# Designing a minibinder against a Microgenomates primase

The target was a primase protein from the Microgenomates group, possibly a single domain of it.

Target sequence: MDNQVAEIKSKIDIVSIIGERIDLKKAGRNYKANCPFHGEKTPSFMVSPELQIFKCFGCSESGDAFSFLEKYEGMDFPEALKYLADFIITFF

Starting binder sequence: DESVVDRVVEALENAKGIDEELAKAFAVVIKLAFGGKVSENDLRKALEKIAEYPDEDLEMFIDLLASENEDFKEVLKEFGSPEGMVEYIKRLAQ

Backbone model:
Amino acid sequence: MDNQVAEIKSKIDIVSIIGERIDLKKAGRNYKANCPFHGEKTPSFMVSPELQIFKCFGCSESGDAFSFLEKYEGMDFPEALKYLADFIITFF
Amino acid sequence: DESVVDRVVEALENAKGIDEELAKAFAVVIKLAFGGKVSENDLRKALEKIAEYPDEDLEMFIDLLASENEDFKEVLKEFGSPEGMVEYIKRLAQ
Repeated sequence: MDNQVAEIKSKIDIVSIIGERIDLKKAGRNYKANCPFHGEKTPSFMVSPELQIFKCFGCSESGDAFSFLEKYEGMDFPEALKYLADFIITFF
Repeated sequence: DESVVDRVVEALENAKGIDEELAKAFAVVIKLAFGGKVSENDLRKALEKIAEYPDEDLEMFIDLLASENEDFKEVLKEFGSPEGMVEYIKRLAQ
């Protein structure tokens, strides 16, 4: 029960979550985009499928899928948790 | 190829829209790697900046640069991989 967040993280794919919202392009083993959190037009936003994180090398924003939803959609943590749980079958 | 390395160094020195200090730090270490002259002070500052990042972040940054610049991708081949470039840099810092 205490591992609900960890279970959700193990089952979701941050590339899929972010890719539904912004246009990701392949960059080696990672994906790139223009950062959605600051107003530059140069690709500086990176998503790692291996690490399941994002990091912007322009503005230093970084995090996991929960952090992305909180920052990009304005969700609070419970809202992000419920949203991500909808992608997987979990017993809460 | 010296001209490829010179173009990469210039591009990194003039980088916009990314961590400009990190890009300039990479320019210093690449210049040194291919026989260019860098001051001891510039090298120290570059290595200090790079040390602010975990290896995994540096590898992601290298992937970004290679995806944006074909000359950088060519230079990267001389290190074998993003991991190889990070390893070279860490040896310089020792």

Every structure described here, and every gain, loss or tie, was estimated by computation rather than measured.

## Helix 4 and a neighboring loop

Let's begin with L64F, in the binder's helix 4, where the leucine rested against the target's K32, S44 and M46. Predicted affinity was lower than for the starting design. The phenylalanine kept S44 and M46 but traded K32 for P43, while binder M60 reached target I53 and binder D63 paired with target R29. Despite those additions, a rigid ring probably fitted this surface less well than leucine.

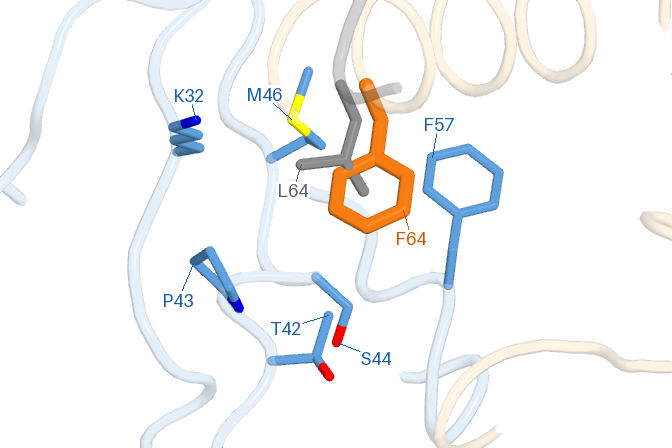
L64F beside target K32, P43, S44 and M46, with the old side chain gray, the new one orange and target residues blue. Throughout, dashed lines are the polar contacts of just the one model drawn; the text goes by what most predictions agree on, which may be fewer bonds.

One turn back along the helix came M60Y, replacing a methionine that lay against the target's M46, S48 and F57. This design was far less likely to bind, by the model, which could not settle on a placement for it. Methionine is slender and flexible, and a stiff, hydroxyl-tipped ring may have been unable to follow the same contour.

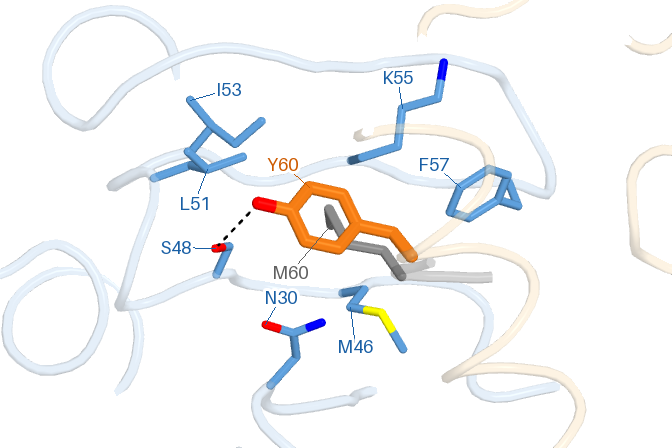
M60Y among target M46, S48 and F57.

Y53L changed a binder loop, where the tyrosine leaned on the target's K55. The substitution was expected to help, and this design became the current lead. The leucine only grazed target K55 and F57, while binder D63 gained contact with target A27. Removing the large ring may have let helix 4 seat better, though the contacts gave no firm explanation.

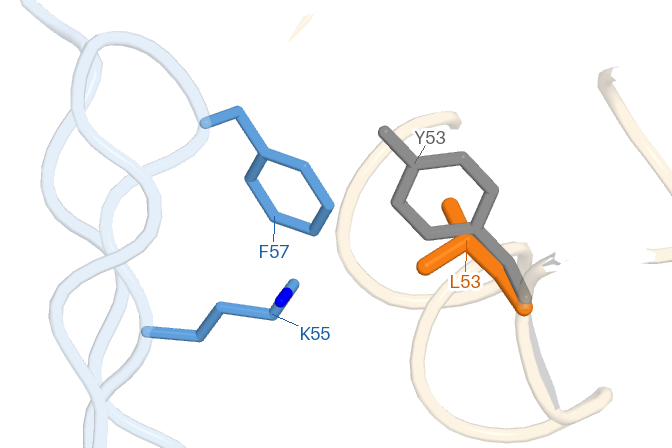
Y53L near target K55 and F57.

## Charged side chains of helix 4

With L53 carried forward, the next design made D63K. The aspartate touched the target's A27 and hydrogen-bonded to N30 and the backbone of R29. The swap was predicted to diminish binding sharply, and no reliable arrangement of the complex emerged. Lysine cannot accept hydrogen bonds as a carboxylate does, and it would bring a positive charge close to target R29, so either effect could have contributed.

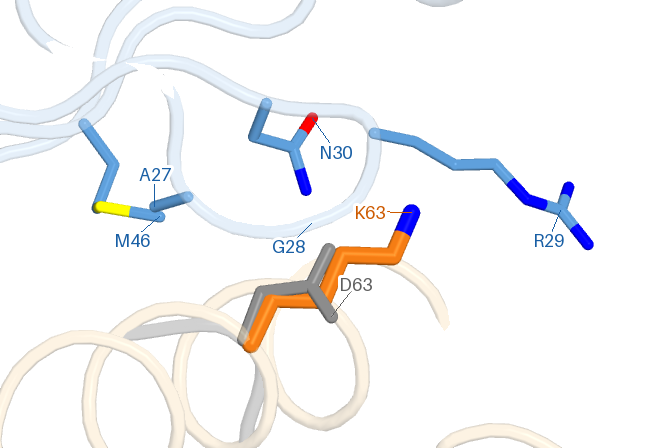
D63K overlaid on the earlier design's pose, with target A27, R29 and N30.

What about D57H? This binder aspartate lay against the target's K55 and formed a salt bridge with it. Histidine was predicted to destabilize the complex severely, leaving the binder's position uncertain. There were no trustworthy new contacts to explain why, though a polar, mostly uncharged ring may have offered too little in exchange for the aspartate.

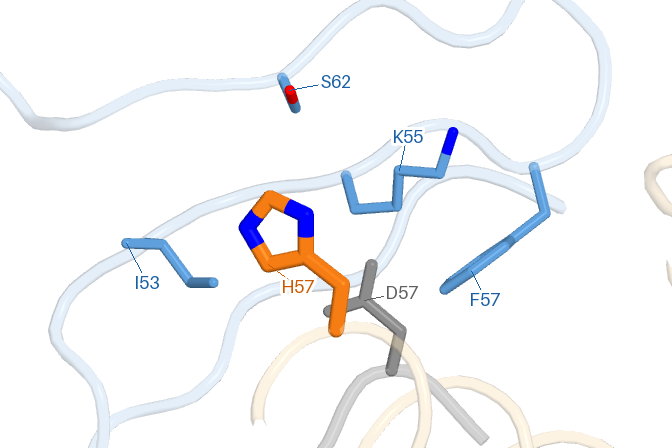
D57H with target I53, K55, F57 and S62.

Farther along the helix, E68W replaced a glutamate that paired with the target's K32 and touched P43. This was expected to hurt. The tryptophan spread over target T42, P43 and S44 and hydrogen-bonded to the P43 backbone, but the salt bridge disappeared. Binder D63 also lost target A27, and binder L64 lost P43. The extra surface apparently did not repay the lost charge pair and the disturbed neighbors.

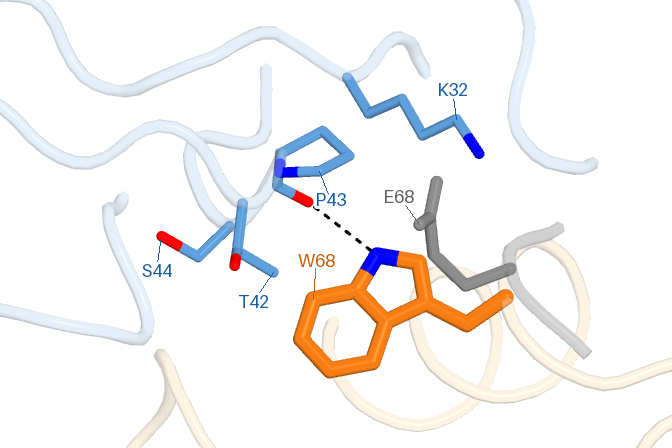
E68W with target K32, T42, P43 and S44.

## Around the target's F57 and K32

Next came F61L, at a helix 4 phenylalanine whose only partner was the target's F57. Predicted affinity was about the same, so the current lead stayed. Leucine still reached that ring, although binder L64 no longer did. A hydrophobic side chain seemed sufficient here, with no evident need for an aromatic one.

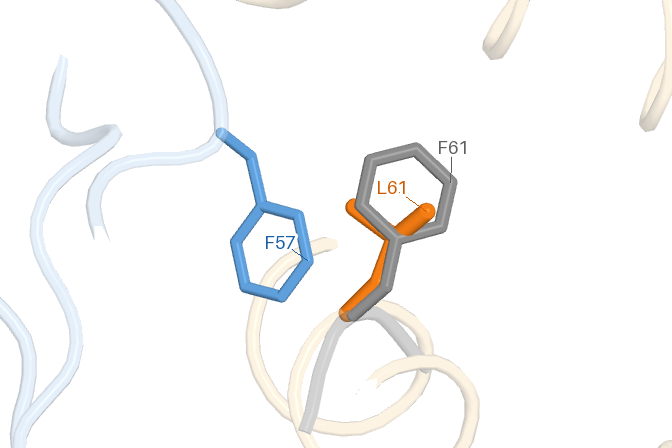
F61L beside target F57.

S67D put a charge on a small helix 4 residue. The serine had nestled against the target's A27 and K32, making two hydrogen bonds to K32, one involving backbone. The model judged this design much less likely to bind. Aspartate kept A27 and formed a salt bridge with K32, but the serine's hydrogen bonds were gone. Binder L64 lost K32, and binder D63 gave up A27 and the R29 backbone. A new D63 salt bridge to target R29 and a contact from binder M60 to target I53 did not compensate. The spot probably needed a small hydroxyl more than a complementary charge.

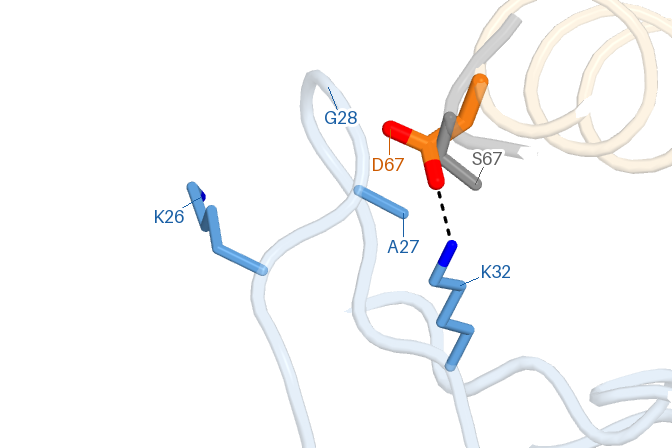
S67D with target K26, A27, G28 and K32.

L64A shortened a binder leucine that, in the current lead, spanned the target's K32, P43, S44, M46 and F57. It was predicted to destabilize the complex greatly, and the model found no convincing way to dock the binder. A lone methyl group presumably left a gap in the middle of the interface.

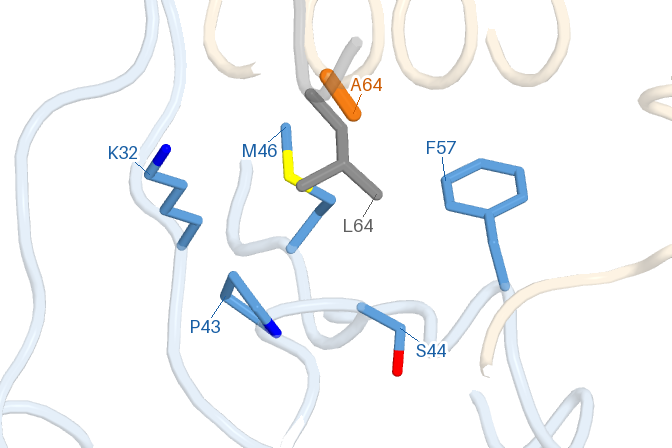
L64A facing target K32, P43, S44, M46 and F57.

E68K reversed the charge of the binder glutamate that bridged to the target's K32 and touched P43. Predicted affinity was far lower. The lysine made only a hydrogen bond to the P43 backbone. Binder L64 lost P43, and binder D63 lost target A27 and the R29 backbone. Turning an attraction to K32 into a repulsion likely explains why this cost more than tryptophan had.

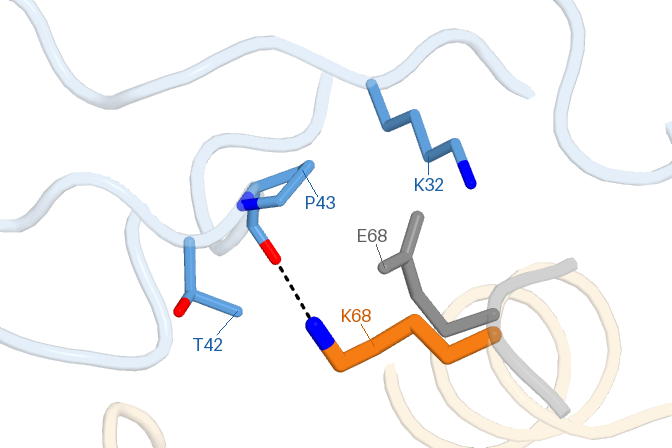
E68K with target K32, T42 and P43.

## Loop position 19 and the middle of helix 4

Away from the helix, D19F altered a binder loop residue whose backbone hydrogen-bonded to the backbone of the target's F57. The substitution was expected to hurt badly, and the binder could no longer be placed with confidence. Since the original contact used no side chain, the cause was not obvious. Aspartate may have supported the loop's shape, or phenylalanine may have crowded the approach.

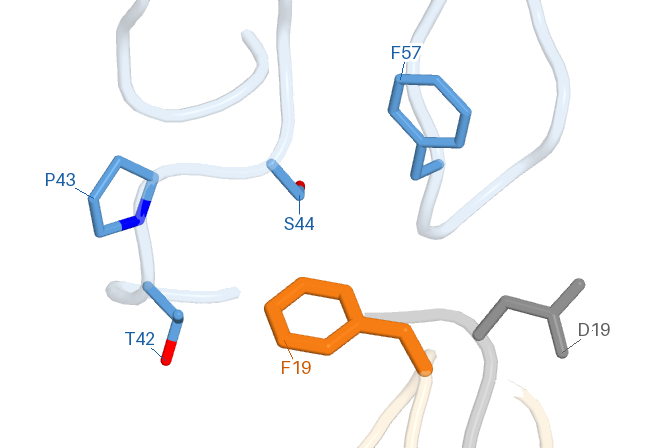
D19F near target T42, P43, S44 and F57.

L64F then returned, this time alongside binder L53, where the leucine touched the target's K32, P43, S44, M46 and F57. It was predicted to diminish binding greatly. The ring covered T42, P43, S44 and M46 but missed K32 and F57. Binder D63 exchanged its contacts with target A27 and the R29 backbone for a salt bridge to R29. As before, the bulkier side chain seemed to shift the fit of the helix.

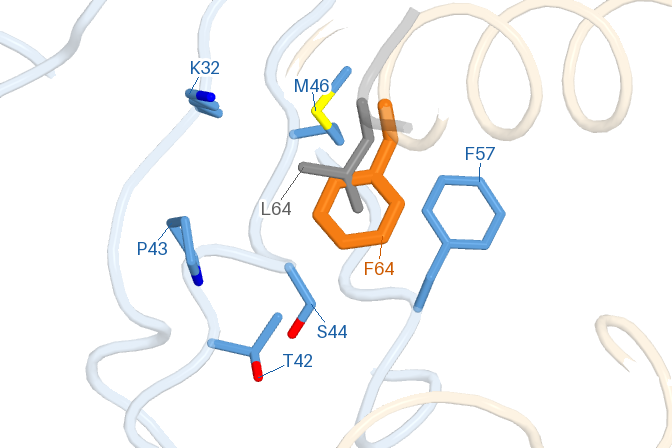
L64F with target K32, T42, P43, S44, M46 and F57.

With M60N, a short amide replaced the binder methionine lying across the target's M46, S48 and F57. Predicted affinity fell steeply, and no dependable complex was modelled. Asparagine would offer less reach and a polar group to a largely greasy patch. Taken with the tyrosine result, this suggested a need for both nonpolar character and a pliable shape.

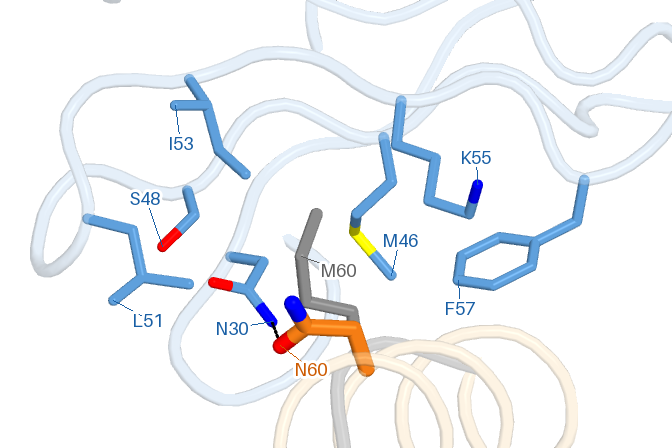
M60N among target M46, S48 and F57.

D63I put a branched hydrocarbon in place of the binder aspartate that touched the target's A27 and hydrogen-bonded to N30 and the R29 backbone. By the model, the design was far less likely to bind, and its orientation on the target was unresolved. Isoleucine carries no charge, so repulsion could not be the whole story at this position. Losing the aspartate's hydrogen bonds was a likely cause shared with lysine.

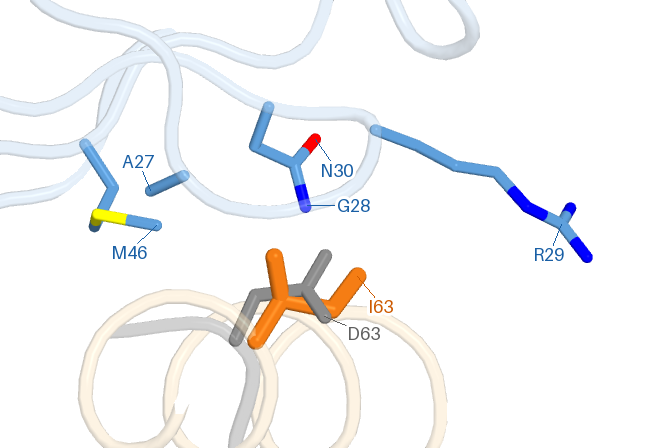
D63I overlaid on the earlier design's pose, with target A27, R29 and N30.

## Along helix 4, from position 57 to 68

D57F placed a phenylalanine where the binder's aspartate had touched the target's K55 and formed a salt bridge with it. This was predicted to boost binding greatly, and the design, now Y53L+D57F, became the current lead. The ring lay against both I53 and K55 of the target. Lysine has a long hydrocarbon stem, which together with isoleucine can make a nonpolar platform. Covering it was probably worth more than the salt bridge, and histidine may have been too polar to do the same job.

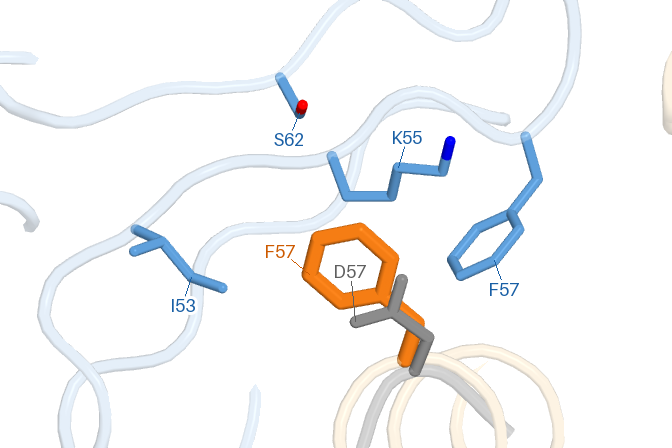
D57F with target I53, K55, F57 and S62.

On that background, F61L again replaced the binder ring resting on the target's F57. Predicted binding was essentially unchanged, and the substitution was not kept. Leucine preserved the contact and binder I18 also reached target F57, while binder S67 lost its backbone hydrogen bond with target K32. Once more, either hydrophobic side chain appeared to serve.

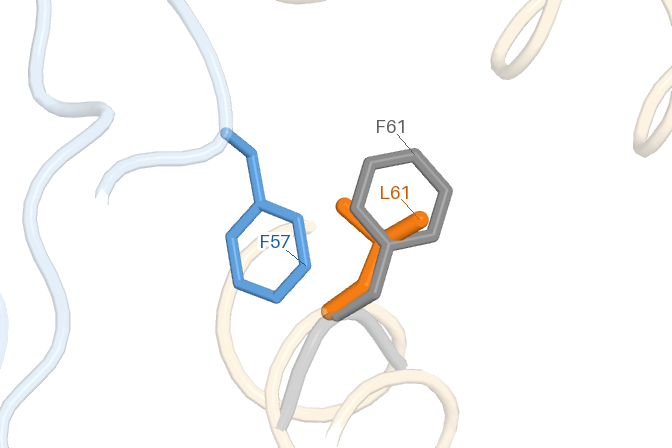
F61L next to target F57.

E68D kept the negative charge but shortened the binder side chain that paired with the target's K32 and touched P43. Predicted affinity was lower. The salt bridge survived, but neither this residue nor binder L64 reached P43, and binder S67 lost its backbone hydrogen bond with K32. Glutamate's extra carbon probably allowed the charge pair to form without straining the nearby contacts.

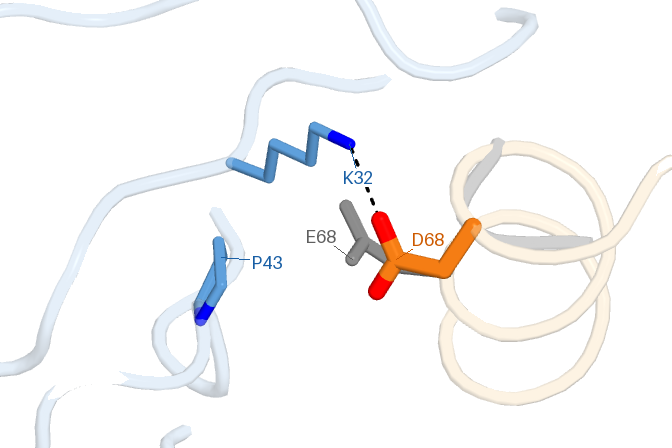
E68D with target K32 and P43.

L64I exchanged a binder leucine for its isomer, at the position touching the target's K32, P43, S44, M46 and F57. The substitution was predicted to destabilize the complex substantially. Isoleucine held all those partners except F57, and binder D63 lost its hydrogen bond to the backbone of target R29. These changes looked modest for so large an effect. Branching closer to the backbone may have spoiled the fit, and isoleucine also suits helices less well.

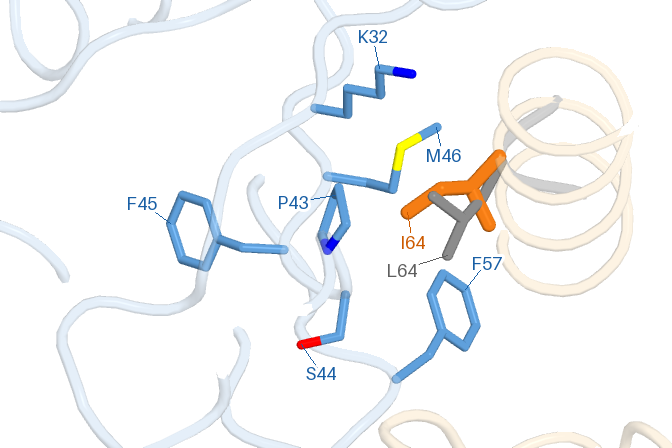
L64I with target K32, P43, S44, F45, M46 and F57.

## What this target wants from a binder

The best design overall was Y53L+D57F. It was far more likely to bind than the starting design, by the model, and its interface was predicted with confidence.

Final binder sequence: DESVVDRVVEALENAKGIDEELAKAFAVVIKLAFGGKVSENDLRKALEKIAELPDEFLEMFIDLLASENEDFKEVLKEFGSPEGMVEYIKRLAQ

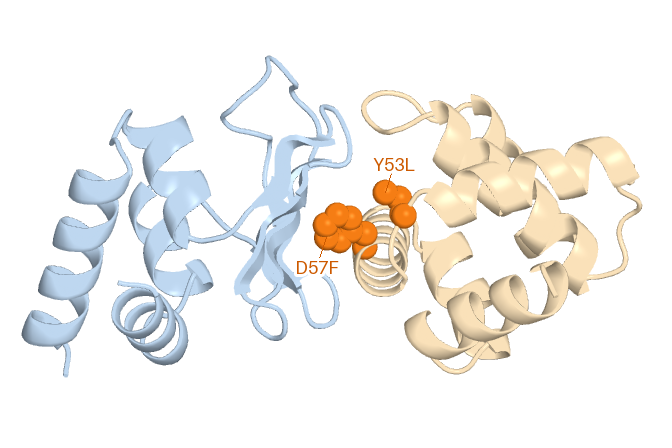
The final complex, with the target pale blue, the binder pale orange and the side chains changed by Y53L+D57F as orange spheres.

The predictions favored a helix laying a nonpolar stripe across the target's strands. On the binder, that meant phenylalanine at 57 over target I53 and K55, flexible methionine at 60 over target M46, V47, S48 and F57, and leucine at 64 reaching from target K32 to F57. Position 61 accepted phenylalanine or leucine, and leucine was preferred to tyrosine at loop position 53.

Beside that stripe, the predictions favored precise polar partners: binder D63 for target N30 and the R29 backbone, small S67 for target A27 and K32, and full-length E68 for target K32 and P43. Binder D19 was best retained for the loop's backbone bond to target F57. Binder E56 on target L51 and the salt bridge from binder E83 to target R29 also appeared in the final model, but were never varied.

The changes to avoid, by these predictions, were tyrosine or asparagine at 60, a different size or branching at 64, histidine at 57, a bulky ring at 19 or 68, aspartate at 67 or 68, lysine at 63 or 68, and isoleucine at 63. A salt bridge alone was a poor guide to predicted affinity, and the fit of a side chain among its neighbors often seemed to matter more.